Designing a minibinder against a RusA family endodeoxyribonuclease

The binder covers an exposed strand of the target, together with nearby loops and part of a helix. This surface offers backbone hydrogen bonds and a mix of nonpolar and charged side chains. The target is a RusA family crossover junction endodeoxyribonuclease from Cyanophyceae, and the binder is a 72-residue miniprotein whose third strand pairs with the exposed one.

Target sequence: MLPFDFVIIGRPVPHRAKDKKALKLWRGHVAATARARWGDRPPLTTKLFLQITHFYDQPVGQPDPDLDSERTIKPVLDALNGVIYQDDYQIAELDTRRRNLNGSFRVKGISVALAEGFCQGDEFLHVKVDCLRHPDSLL

Starting binder: GSSVVAVLYESKDGKVRMFIFDLKKGWLYYKAAETEEEAREFLKEMKEKLPELDEEGLMEEFKEKMEEIKKQ

The predicted pose of the binder on its target:
Amino acid sequence: MLPFDFVIIGRPVPHRAKDKKALKLWRGHVAATARARWGDRPPLTTKLFLQITHFYDQPVGQPDPDLDSERTIKPVLDALNGVIYQDDYQIAELDTRRRNLNGSFRVKGISVALAEGFCQGDEFLHVKVDCLRHPDSLL
Amino acid sequence: GSSVVAVLYESKDGKVRMFIFDLKKGWLYYKAAETEEEAREFLKEMKEKLPELDEEGLMEEFKEKMEEIKKQ
């Protein structure tokens, strides 16, 4: 049933990181988290809209993580293949955002998953999977 | 029944994470504050939006959590 959302606790490991073991563990963690929340349902086969928000933990005055980088997003999308969807080519629209847990912000429509993410006290990704709202609209 | 819920807890960064939930409108307002000035400014803004907010009670809770952080 869409929309579906969940959170992935931890700091993302970017694509092509020098530490290949860390990248493998991160991808495994993403897949395991998704499978636990997705359950026994088959992977989706339709075109999808995904929203990914990185709630990162960075002291003020230090460089923000690059959530929009293919390097940061790609391992997450790859890890969801065969779990939530068959292939990431199904992602027709992708919206990425980042919010610093050391700053301030507001959120509309908080979910149980998002609330659980905030209660963990560590940085996390919030992933929302939904149907396309305007499949023929480019703007 | 209150329509506003507030949660405060310590973070690893020596800040207090302040969550103000507006249950009627479905908004979460968030601030990570490290000083009484920051916390009071945030709670004052929230009180203007949410008149039933217990601003002074939350300020006291903030001070308690800051004392716990300083003892570490």

All structures and effects on binding described here are computed by a model, not measured. Each variant edits the parent sequence, meaning the best binder so far, and is compared with it.

1. What happens when W27E and Y30N replace two aromatic residues in the binder's third strand? The variant is a far poorer predicted binder. W27 lay against target R106, V107 and K108, and Y30 against target L101, G103 and F105. The model can no longer place the binder reliably, and the effects of the two edits cannot be separated.

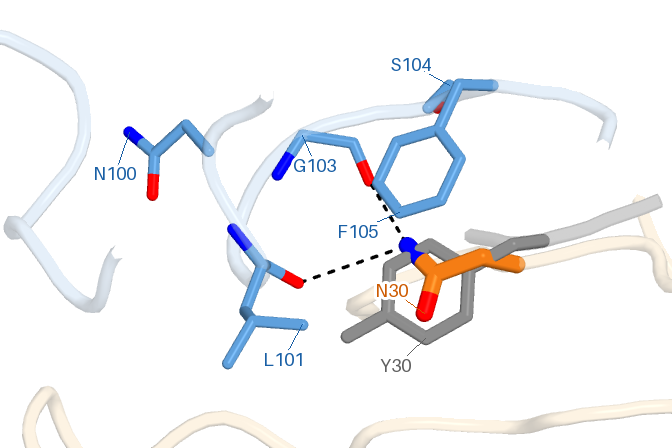
Y30N near target L101, G103 and F105, with the old side chain gray, the new one orange and target residues blue. Only one of the repeated predictions is pictured each time, with dashes for its possible hydrogen bonds; a bond that most other predictions lack is treated as absent in the text.

2. How does Y30R fare as a single edit? The calculation strongly disfavors it. Besides its packing, the tyrosine made a hydrogen bond to the backbone of target L101, whereas arginine yields no dependable arrangement. A flexible, charged chain is probably a poor substitute for the ring.

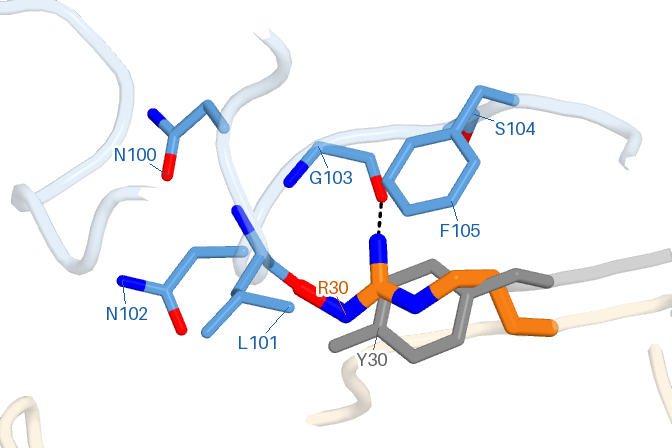
Y30R beside target L101, G103 and F105.

3. What does R17Y do in the second strand? It makes a much poorer predicted binder. R17 formed a salt bridge with target D57 and a hydrogen bond to the backbone of target G121. With tyrosine the binder's placement is uncertain, suggesting that arginine's reach or charge matters here.

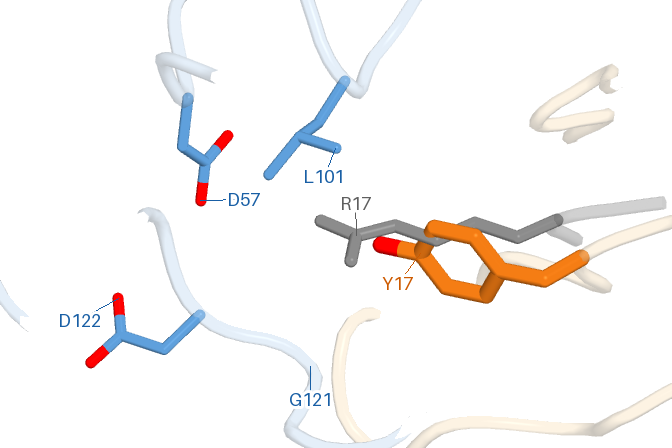
R17Y among target D57, L101, G121 and D122.

4. How does the third strand respond to L28R? This edit is heavily disfavored by the calculation. L28 rested against target V107 and F118 while its backbone paired with V107. No convincing complex emerges with arginine, plausibly because burying a charge among nonpolar side chains is costly.

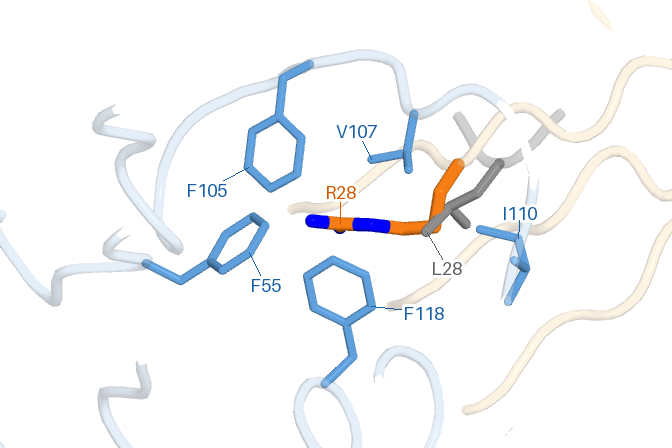
L28R with target V107, I110 and F118.

5. What about Y30S, which keeps a hydroxyl on a small side chain? The result is a far poorer predicted binder, with no settled position on the target. Serine is presumably too short to reproduce tyrosine's contacts with target L101 and F105. Like arginine and asparagine, it lacks the broad aromatic face.

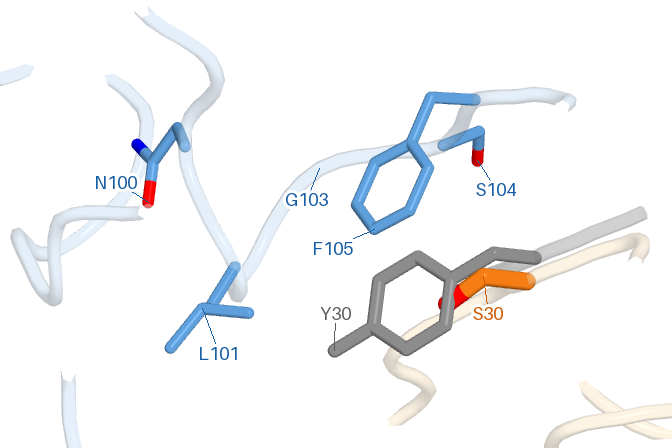
Y30S next to target L101, G103 and F105.

6. What follows from D13Y, in a binder loop? The calculation favors it, and it joins the parent sequence. D13 sat near target D57, another negative charge, whereas tyrosine nestles against target D57, P59 and N102. Relief of repulsion and added packing may both contribute.

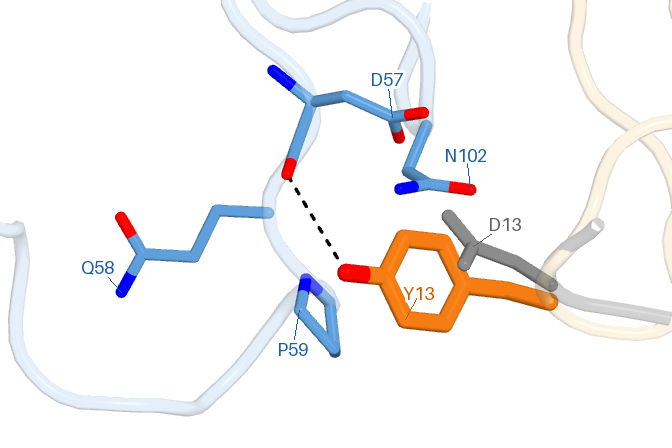
D13Y beside target D57, Q58, P59 and N102.

7. How do Y9L in the first strand and L28N in the third fare together? They give a poorer predicted binder. Y9's hydrogen bond to the backbone of target F118 gives way to a glancing contact. N28 keeps the pairing with target V107 and bonds to the backbone of target G109, but loses leucine's packing against target V107, I110 and F118. That loss is a plausible cause, although this variant isolates neither edit.

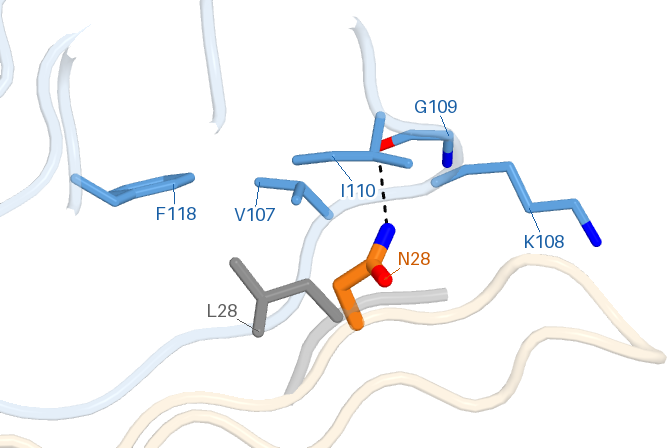
L28N among target V107, G109, I110 and F118.

8. What is the effect of A32G, which removes a methyl group from the third strand? It is strongly disfavored by the calculation. The backbone bond to target G103 survives, but alanine's contact with target N102 disappears. Binder K15 trades its hydrogen bond to N102 for packing, and binder K25 loses its bond to target K108. Glycine's flexibility may also loosen the strand.

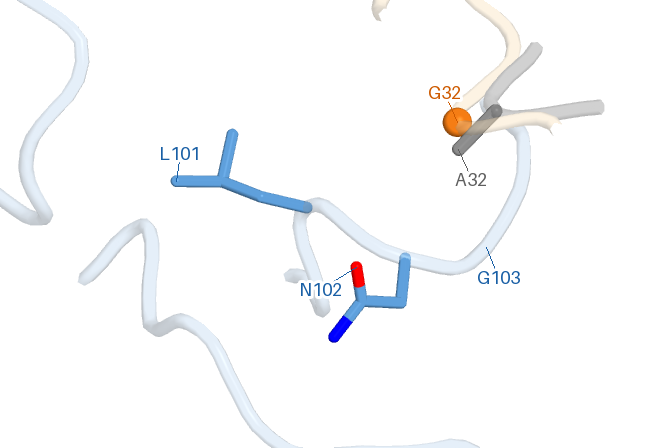
A32G near target L101, N102 and G103.

9. What comes of combining Y13M in the loop with Y29R in the third strand? A much poorer predicted binder results. Y13 covered target D57, P59 and N102, and Y29 leaned on target R106. Arginine might repel R106, but the new complex is too uncertain to interpret, and either edit could be responsible.

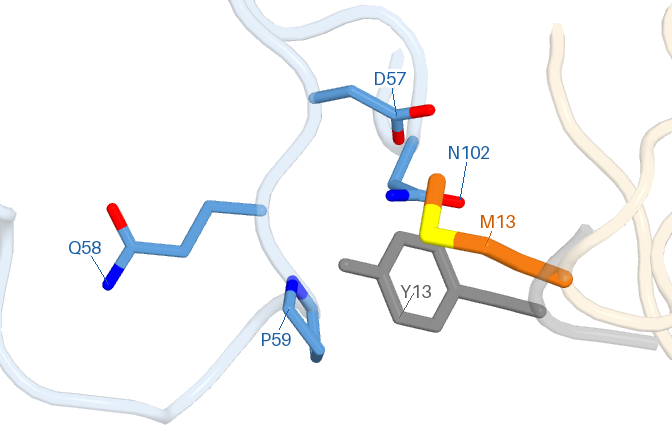
Y13M laid onto the earlier design's pose, near target D57, P59 and N102.

10. How does F19E, which puts an acid in the second strand, compare with the parent sequence? The calculation disfavors it by a wide margin. Glutamate still meets target F118, but probably offers it less nonpolar surface than phenylalanine did. Contacts shift elsewhere too: binder F21 gains target A115, while binder W27 leaves target V107, and hydrogen bonds to target N102 and K108 vanish.

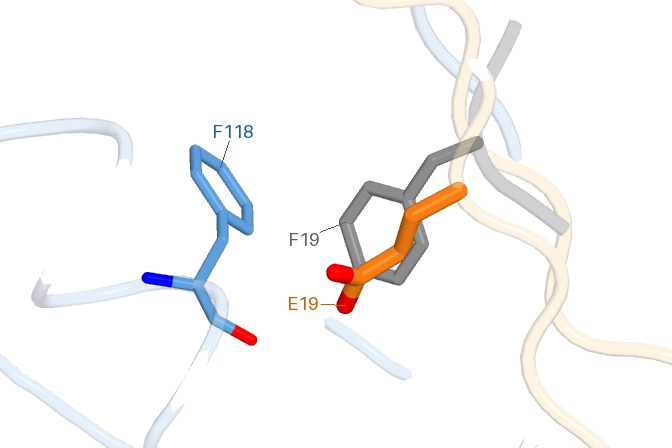
F19E beside target F118.

11. And if F19E comes with V7I in the first strand? This variant is a better predicted binder, and both edits enter the parent sequence. V7 had no lasting target contact, whereas I7 grazes target C119. E19 still meets target F118, and binder Y30 now reaches it too. Only V7I distinguishes this variant from the previous one, so it makes the difference in this setting, though its faint contact hardly explains the reversal.

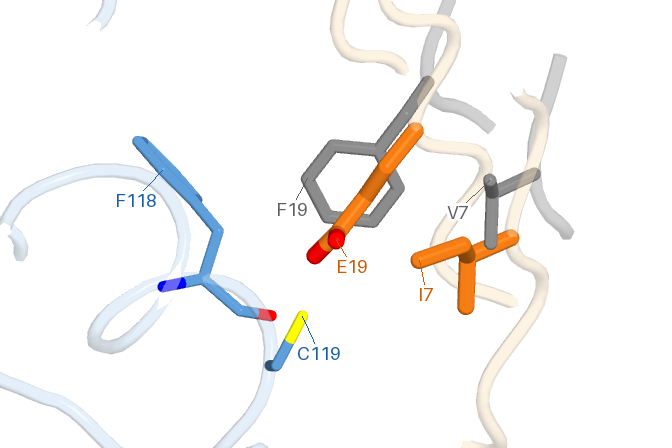
F19E and V7I with target F118 and C119.

12. What does E19V do at the newly edited position? It is disfavored by the calculation. Glutamate reached target F118, but valine makes no consistent contact, and binder Y9 shifts its hydrogen bond from target C119 to F118. Both phenylalanine and glutamate span this gap, so valine may simply be too short.

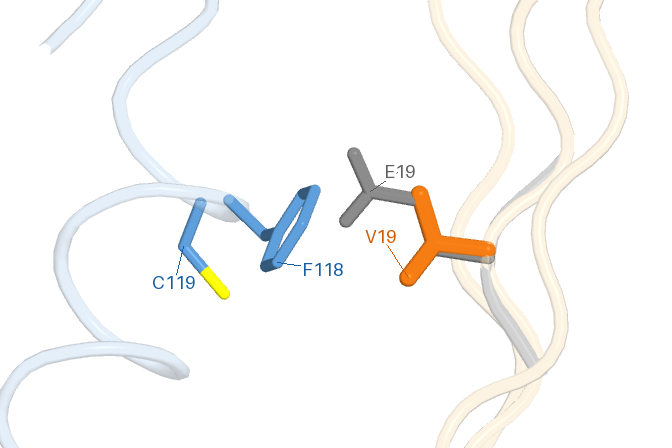
E19V near target F118 and C119.

13. What happens when K31D reverses a charge in the third strand? The variant is a far poorer predicted binder. Lysine only brushed target G103 and S104, while aspartate forms a hydrogen bond to S104. Binder Y9 loses its hold on target C119, but the local contacts do not account for so large a drop.

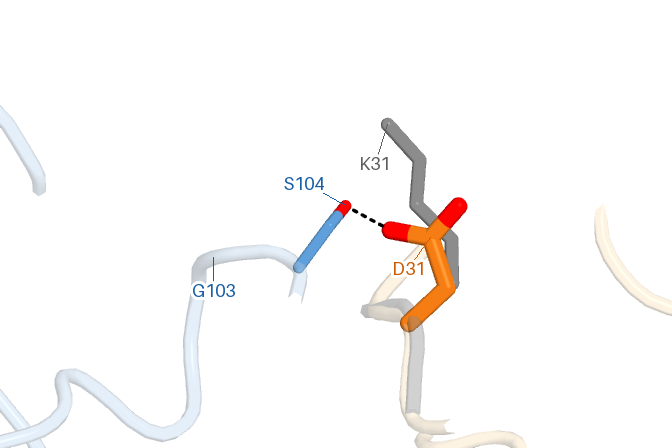
K31D beside target G103 and S104.

14. How does the loop take to Y13L? The calculation disfavors the edit. Leucine retains contact with target D57 and P59 but misses target Q58, which tyrosine reaches in the current parent sequence. The broader ring probably covers this target loop more fully.

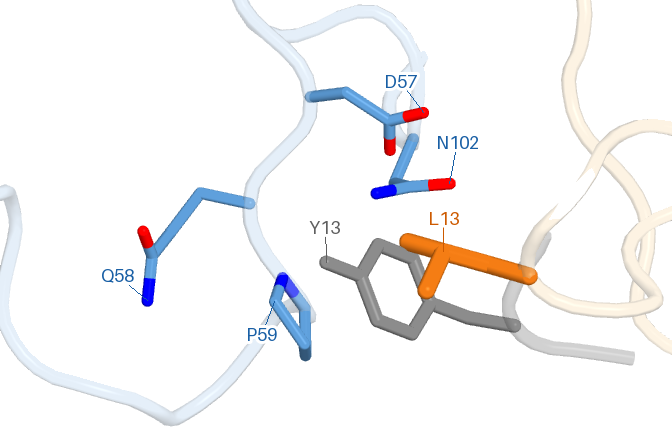
Y13L with target D57, Q58 and P59.

15. What does Y9L do on its own? It yields a better predicted binder and is carried forward. Leucine gives up tyrosine's hydrogen bond to the backbone of target C119 but stays against that residue, and binder S11 gains a hydrogen bond to target N102. A smaller side chain may let the strand settle more comfortably. This points to L28N as the liability in variant 7, although the parent sequence has since changed.

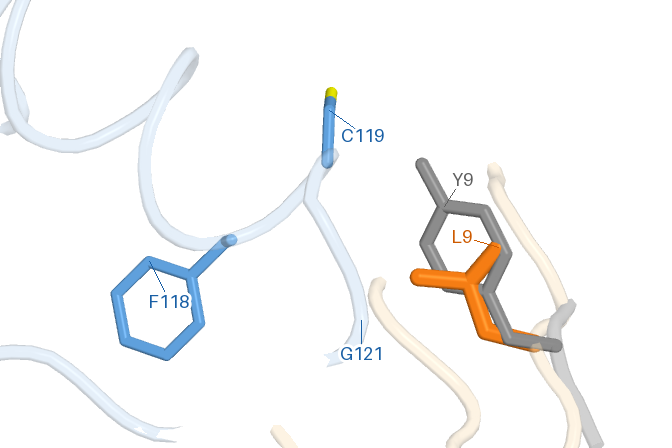
Y9L near target F118, C119 and G121.

16. How does the same substitution fare in the third strand, as Y29L? It is strongly disfavored by the calculation. Leucine still touches target R106, but binder W27 loses its contact with that arginine, and the bond from binder S11 to target N102 disappears. An aromatic face may suit arginine's flat, charged end better than an aliphatic chain does.

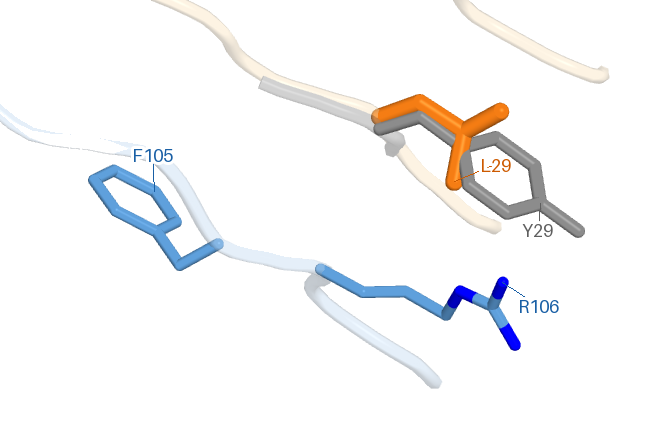
Y29L beside target F105 and R106.

The best design overall is variant 15, which carries V7I, Y9L, D13Y and F19E. It is a far better predicted binder than the start, and its interface is modelled with confidence.

Final binder: GSSVVAILLESKYGKVRMEIFDLKKGWLYYKAAETEEEAREFLKEMKEKLPELDEEGLMEEFKEKMEEIKKQ

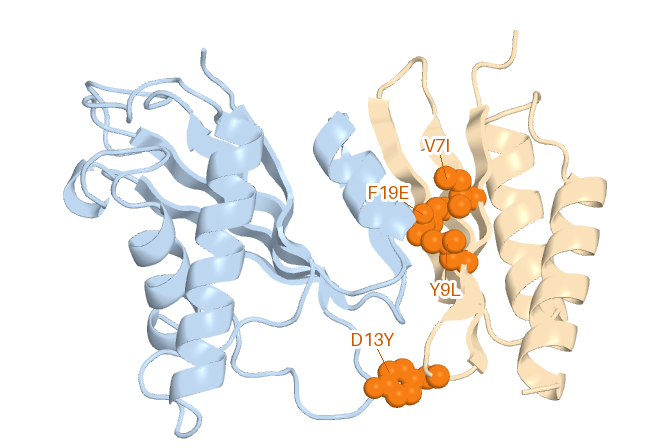
The final complex, with the target pale blue, the binder pale orange and side chains that differ from the start as orange spheres.

Against this target, the predictions favor a binder strand that pairs with the target backbone from G103 to I110. Along that strand they prefer nonpolar L28 against target V107, I110 and F118, aromatic Y29 against target R106, aromatic Y30 against target L101 and F105, and A32 against target N102. Binder W27 also covers target R106 and K108, though it is never edited alone.

Around the strand, the predictions favor arginine at binder position 17, tyrosine at 13 over target D57 to P59, and leucine at 9 beside target C119. Binder position 19 appears to need enough length to reach target F118, with glutamate favored only alongside I7. The binder changes to avoid are a charged or polar residue at 28, loss of the ring at 29 or 30, glycine at 32, and aspartate at 13 or 31.